Q: The target is a TrmB family transcriptional regulator from Halobacteria: MSQQLLTRAANETKPEIPTELDSTSSKLVYLYLRASGSCTIDELQASLDMQKISLYPLLKSLSKKGLVEGEGETYHLAS

The starting binder is a nanobody, numbered sequentially along its chain: EVQLVESGGGLVQPGGSLTLSCAASGFTGPIPLTAWYRQAPGKKRELVAGVFRTGTTFYMDSVKGRFTISRDNAKNSVYLQMNSLRAEDTAVYYCAALARLGRLEMYWGQGTLVTVSS

Co-folded model of the target and the binder:
Amino acid sequence: MSQQLLTRAANETKPEIPTELDSTSSKLVYLYLRASGSCTIDELQASLDMQKISLYPLLKSLSKKGLVEGEGETYHLAS
Amino acid sequence: EVQLVESGGGLVQPGGSLTLSCAASGFTGPIPLTAWYRQAPGKKRELVAGVFRTGTTFYMDSVKGRFTISRDNAKNSVYLQMNSLRAEDTAVYYCAALARLGRLEMYWGQGTLVTVSS
């Protein structure tokens, strides 16, 4: 079996929402970034009706899991 | 009391189209995310598509290009246009709202059956 086929098969079985996201808020943030690309903390707060005090720990947790990256003032999905 | 009411399900031939509707009531403000889920017999309920209150939409890969979600804020309603239907789309379709009424929770409708059969 070719390496390209194995890589393709693995990607096709990957859940579209990572299973390690265990909170409703983290799923919401992930889905929004997936849908919109990159956005600032202010855009996340306004769009998701979430306070920054809640968003910063969530974004830090997602970053530690390798799911989100920050660049300057914006956040986006790592992969 | 919050309520989500789906309608528009039915029997349709492969390649056909249906429009599902979800009417929301009792919510005290804009709903951050309204989504459609579906559950085929013997399978887990799965996310299909969603629309954020900003108007941004997303679709799971299995339906992208065939399904379109839209929202009418004046009617407090969300619609799922399903085109090019396939047998594997047969399921009970549920409207869901991820909304904050004290705490962020998922609210569910009763479901509407879509059967795609020749």

A: Every structure and every effect on binding described here is a computational prediction, not a laboratory measurement.

Q: In the first round, do the binder mutations R53K and T56I leave binding intact?

A: Yes, and they are predicted to improve it. In CDR2, K53 keeps arginine's hydrogen bond to the backbone of target A46 and adds packing against S47. Where T56 met only target A35, I56 also reaches Y32 and S36, although binder L47 and F52 lose their contacts with target L31 and L28, respectively. Isoleucine's larger nonpolar surface may suit this helical patch, but neither mutation is tested alone. Both enter the parent sequence.

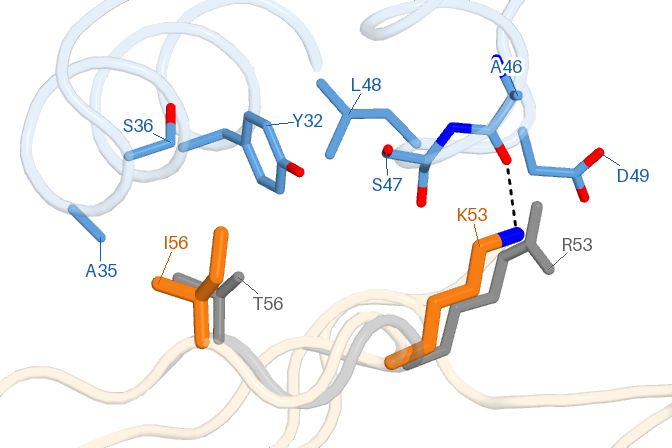
R53K and T56I, with old side chains in gray and new ones in orange, near target residues in blue, including Y32, A35, S36, A46 and S47. Here and below, any dashes link polar atoms that lie close in one sampled model; some don't hold up in repeat predictions, and the text doesn't count them.

Q: Is the effect of P32V on affinity positive, negative or null?

A: Positive, by prediction. The CDR1 proline only grazed target S47 and L48, whereas valine rests against L28 and L48, plausibly a better hydrophobic fit. Binder T54 also gains a hydrogen bond to target Y32, and binder R100 a salt bridge with target D49. P32V is carried forward.

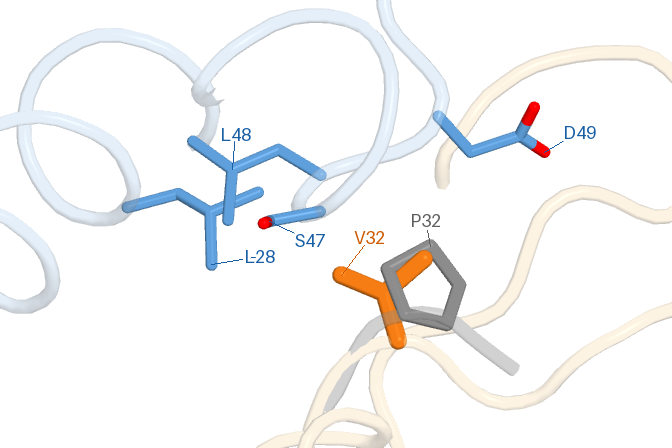
P32V with target L28, S47, L48 and D49.

Q: What happens to binding if we go with M106E?

A: Predicted binding gets much weaker. This CDR3 methionine had no consistent target contact, and the variant cannot be placed reliably on the target, so contacts cannot explain the drop. The parent sequence stands.

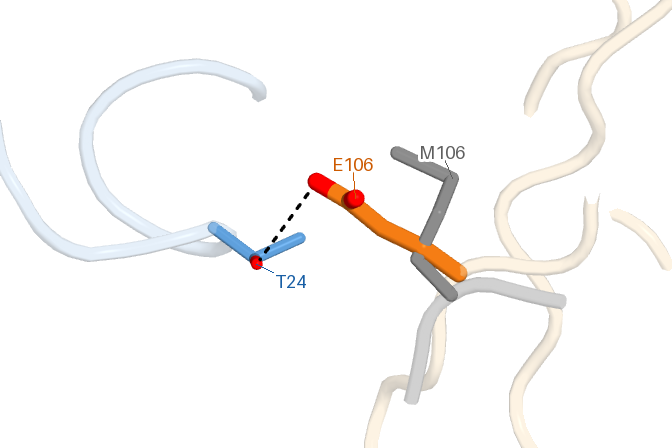
M106E with target T24.

Q: Does M106E impair binding when paired with T54S?

A: Yes, modelled binding is impaired. In CDR2, S54 keeps the hydrogen bond to target Y32 but loses threonine's packing against S47. The binder shifts, and E106 meets target S2 and L5, hydrogen bonding to the latter's backbone. Binder Y37 also engages target L5, and binder P30 meets target D49. These gains may not repay the loss of binder L98's contact with target L28 and of the R100 salt bridge. Neither mutation is kept.

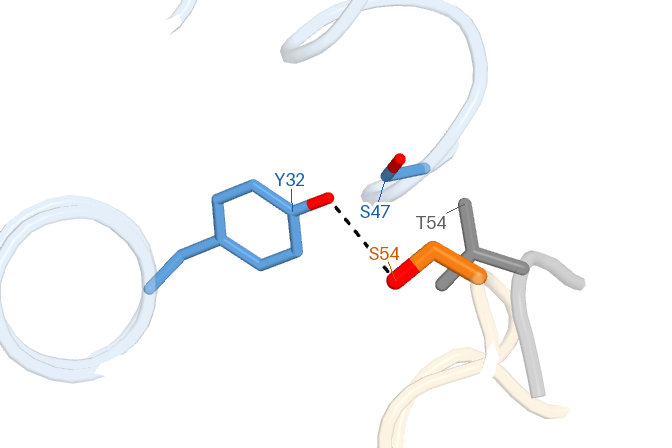
T54S with target Y32 and S47.

Q: Is the L33Y variant a stronger or weaker binder than the parent sequence?

A: Neither; it is predicted to be about on par. Leucine at this CDR1 position lies against target L28, and tyrosine extends to L31 as well. The ring seems to fit without adding a clear benefit, so L33 stays.

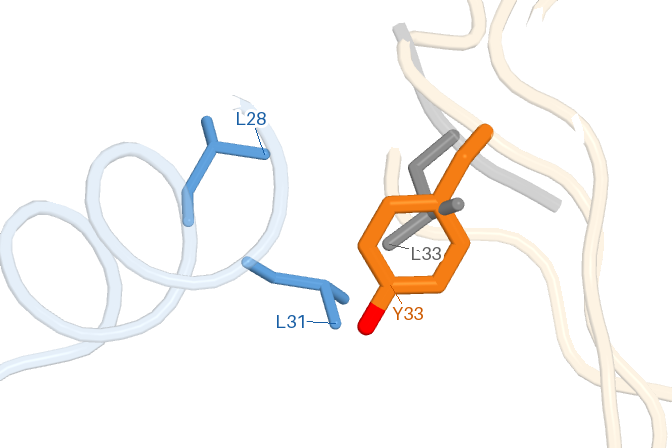
L33Y with target L28 and L31.

Q: Do I56A and F58L leave binding intact?

A: No, they are expected to impair it. In CDR2, A56 only brushes target Y32 and A35, where isoleucine sat against both and S36. L58 keeps phenylalanine's contact with target L31 and adds A35, which binder F52 now touches too. Lost packing at position 56 is the likelier cause, though the pair leaves that unproven. Both are dropped.

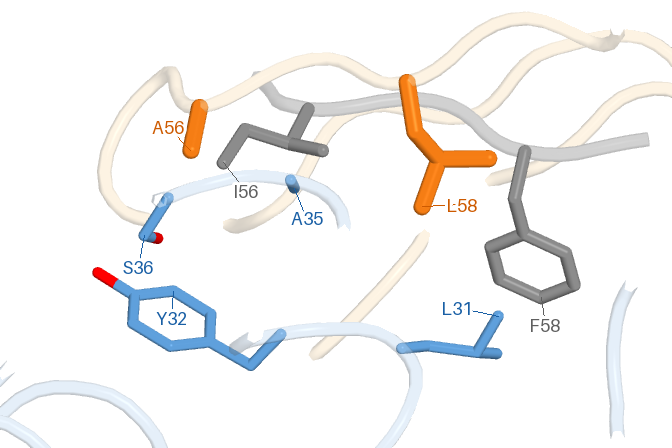
I56A and F58L with target L31, Y32, A35 and S36.

Q: Is the effect of K53E positive, negative or null?

A: Strongly negative in the prediction. The CDR2 lysine hydrogen bonded to the backbone of target A46 and leaned on S47; with glutamate, no dependable binding arrangement emerges. Target D49 is nearby, so repulsion between acidic side chains is a reasonable inference. K53 remains.

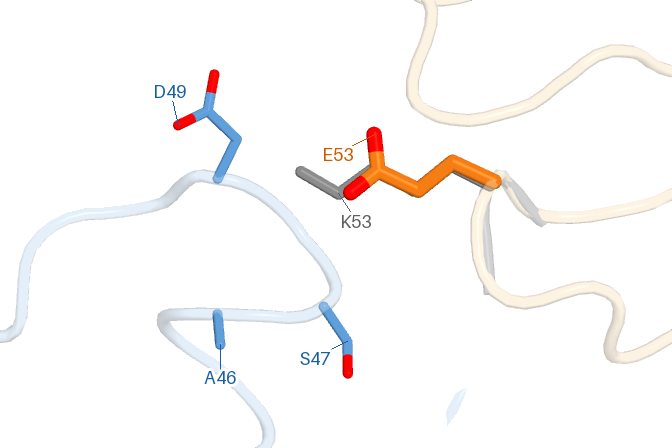
K53E, overlaid on the parent sequence's pose, with target A46, S47 and D49.

Q: What happens if we combine L33Y, E105I and M106E?

A: Computed binding gets much weaker. Y33 again adds target L31 to L28, while CDR3 positions 105 and 106 make no lasting contact before or after. The pose moves, and binder V32 and L98 both lose target L28. Binder R100 trades its salt bridge for packing against target D49 and a hydrogen bond to the L48 backbone, and binder L104 gains target T24. Since L33Y alone was neutral, suspicion falls on the CDR3 mutations or the combination. None is kept.

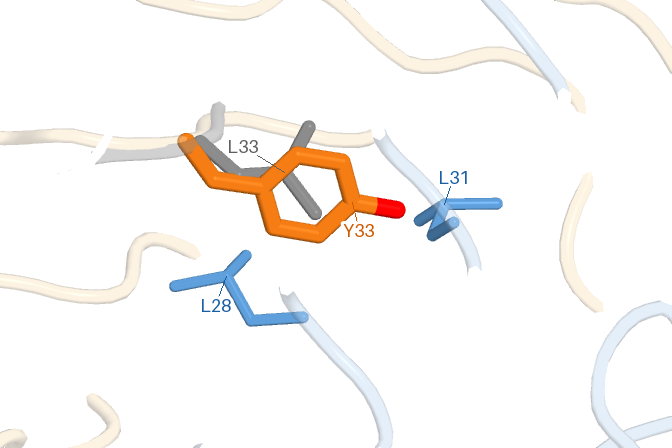
L33Y with target L28 and L31, with the old binder overlaid on the new pose.

Q: Do L33F, T54S and I56A together impair binding?

A: Yes, predicted binding is impaired. F33 contacts target L31 instead of L28, and S54 holds target Y32 but lets go of S47. A56 again gives up isoleucine's packing, while binder F52 picks up target A35. Both rounds with I56A fare worse, which suggests that bulk matters there, though neither isolates it. The parent sequence is unchanged.

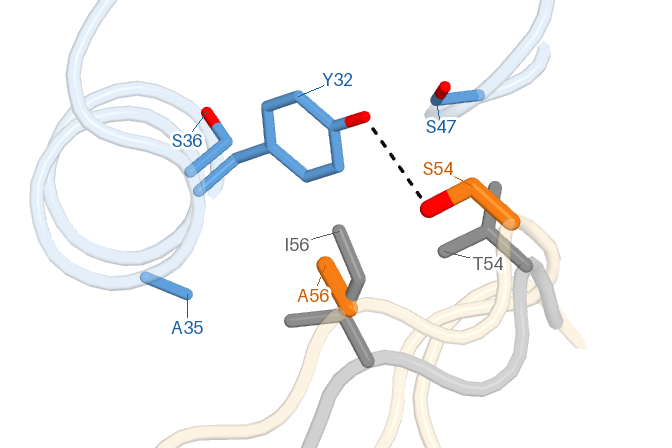
T54S and I56A with target Y32, A35, S36 and S47.

Q: Is a variant with F58L, L98A and M106E a stronger or weaker binder?

A: Stronger, as modelled. L58 touches target A35 as well as L31. In CDR3, A98 keeps target L28 but gives up T24, and E106 now rests against that threonine and forms a salt bridge with target K27. Binder L104 gains target L28 and M50, while binder T54 loses its hydrogen bond to target Y32, and binder I56 its contact with target S36.

Every earlier M106E variant kept L98 and fared worse, so shrinking that leucine may give glutamate room to reach the lysine. No variant separates that effect from F58L, however. All three join the parent sequence.

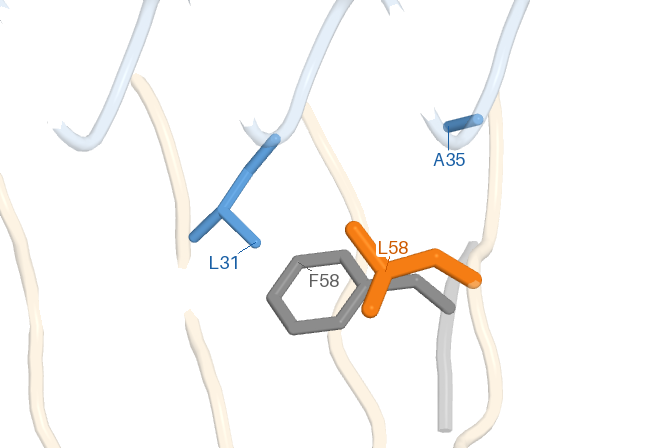
F58L with target L31 and A35.

Q: Do T57L and E105I leave binding intact?

A: No, they weaken it in the prediction. CDR2 position 57 only skims target A35 with either side chain, and I105 loses glutamate's faint touch on target T24. Binder L58 gains target R34, while binder L104 loses target M50. These small changes do not clearly explain the result, and neither mutation is kept.

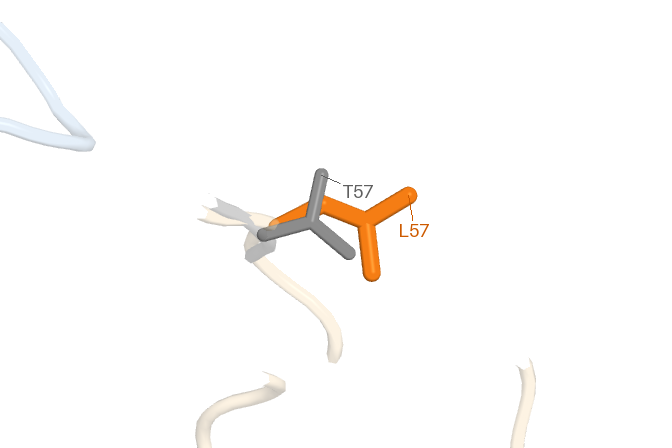
T57L, with no target residue near enough to be drawn.

Q: Is the effect of G29F with E105I positive, negative or null?

A: Negative, and by a large predicted margin. Neither G29 nor F29 in CDR1 holds a target contact, I105 again loses the light touch on target T24, and binder R100 gains packing against target D49. The contacts do not account for such a drop. Glycine may allow a loop shape that phenylalanine resists, but that is conjecture. Both are discarded.

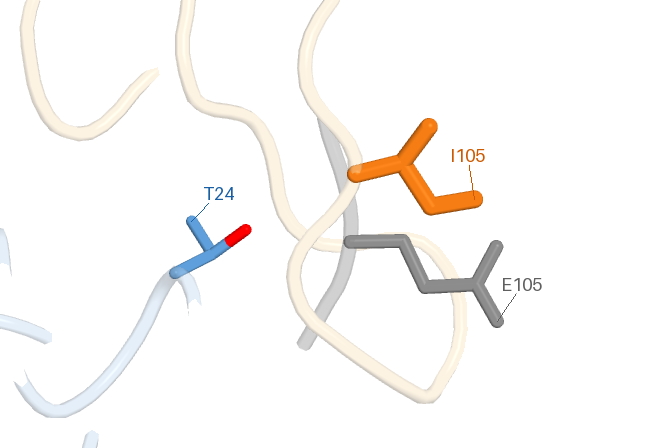
E105I with target T24.

Q: What happens to binding with T34S and T54S?

A: Nothing really; it is predicted to be roughly unchanged. CDR1 position 34 has no stable target contact either way. S54 only grazes target Y32 and S47, where threonine pressed against S47, and binder M60 loses target E16. Those contacts appear dispensable here, but the parent sequence keeps both threonines.

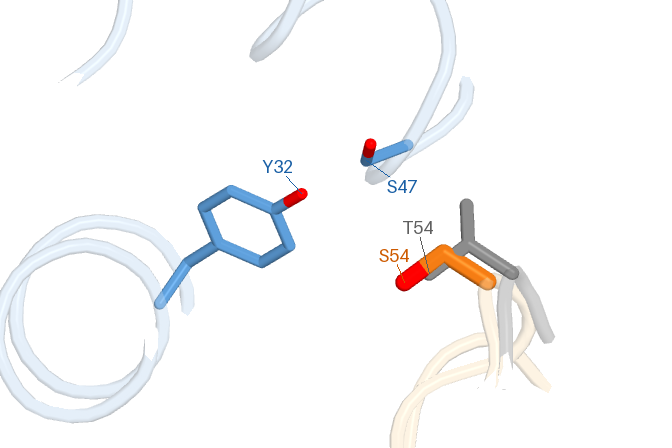
T54S with target Y32 and S47.

Q: Do F52M and L58F impair binding?

A: Yes, severely, according to the prediction. In CDR2, F52 lay against target L31, Y32 and L48, and L58 against target L31 and A35; the variant finds no convincing placement. Earlier parent sequences tolerated F58, so losing the ring at position 52 is the likelier cause, perhaps because flexible methionine fills that hydrophobic patch poorly. The mutations are not separated, and neither is adopted.

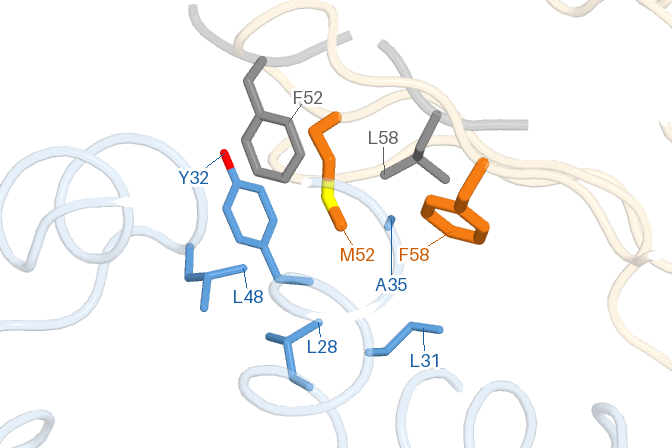
F52M and L58F with target L28, L31, Y32, A35 and L48.

Q: Is the variant with L33Y and R103G stronger or weaker than the parent sequence?

A: Neither; its expected affinity is about the same. Y33 reaches target L31 in addition to L28, while binder V32 loses target L28, possibly an even trade. CDR3 position 103 has no persistent contact as arginine or glycine. The parent sequence stands.

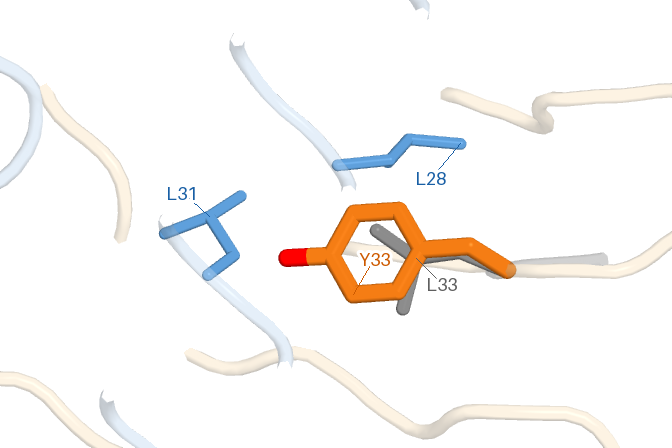
L33Y with target L28 and L31.

Q: Do L33Y, T54S and E105I leave binding intact?

A: Yes, predicted binding is essentially untouched. Y33 adds target L31, S54 loosens its hold on target S47, and I105 brushes target T24 as glutamate did. Binder V32 and L104 lose target L28, and binder M60 loses target E16, at no evident net cost. E105I can therefore be tolerated, which cautions against blaming it alone for earlier losses. None is carried forward.

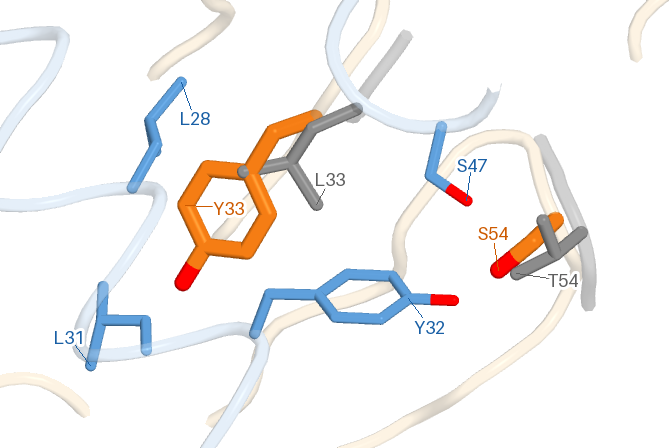
L33Y and T54S with target L28, L31, Y32 and S47.

Q: Which design comes out best overall?

A: The one from round ten, carrying P32V, R53K, T56I, F58L, L98A and M106E. It is predicted to bind far better than the start, with moderate confidence in its interface. Its sequence is: EVQLVESGGGLVQPGGSLTLSCAASGFTGPIVLTAWYRQAPGKKRELVAGVFKTGITLYMDSVKGRFTISRDNAKNSVYLQMNSLRAEDTAVYYCAAAARLGRLEEYWGQGTLVTVSS

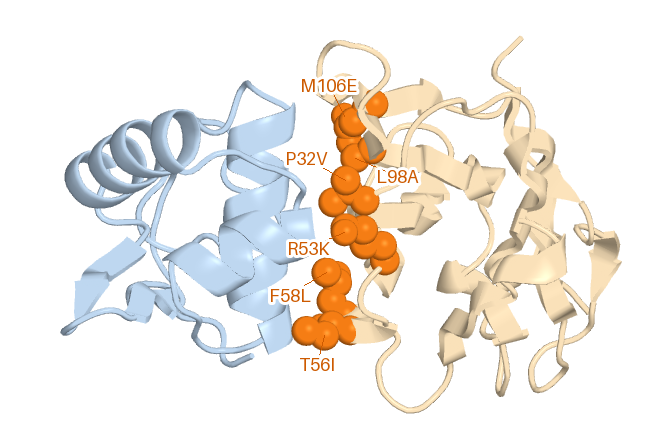
The whole final complex, with the target in pale blue, the binder in pale orange and side chains that differ from the start as orange spheres.

Q: What does this target want from a binder?

A: The predictions favor nonpolar side chains over the helical surface formed by target L28, L31, Y32, A35 and L48. The binder covers it with V32 and L33 from CDR1, aromatic F52 and branched I56 and L58 from CDR2, and A98 and L104 from CDR3. Framework Y37 and L47 add packing against target I17.

Around that patch, they favor complementary charges. In the final design, binder K53 forms a salt bridge with target D49 and a hydrogen bond to the A46 backbone, while binder R100 hydrogen bonds to the backbone of target D49. Binder E106 pairs with target K27, but is favored only in the company of small A98 and L58.

The predictions argue against glutamate at binder position 53, or at 106 while L98 remains. Less directly, since these came with other mutations, they disfavor alanine at 56, methionine at 52, leucine at 57 and phenylalanine at 29. Tyrosine at 33, serine at 34 or 54, and glycine at 103 can be tolerated, but show no predicted gain.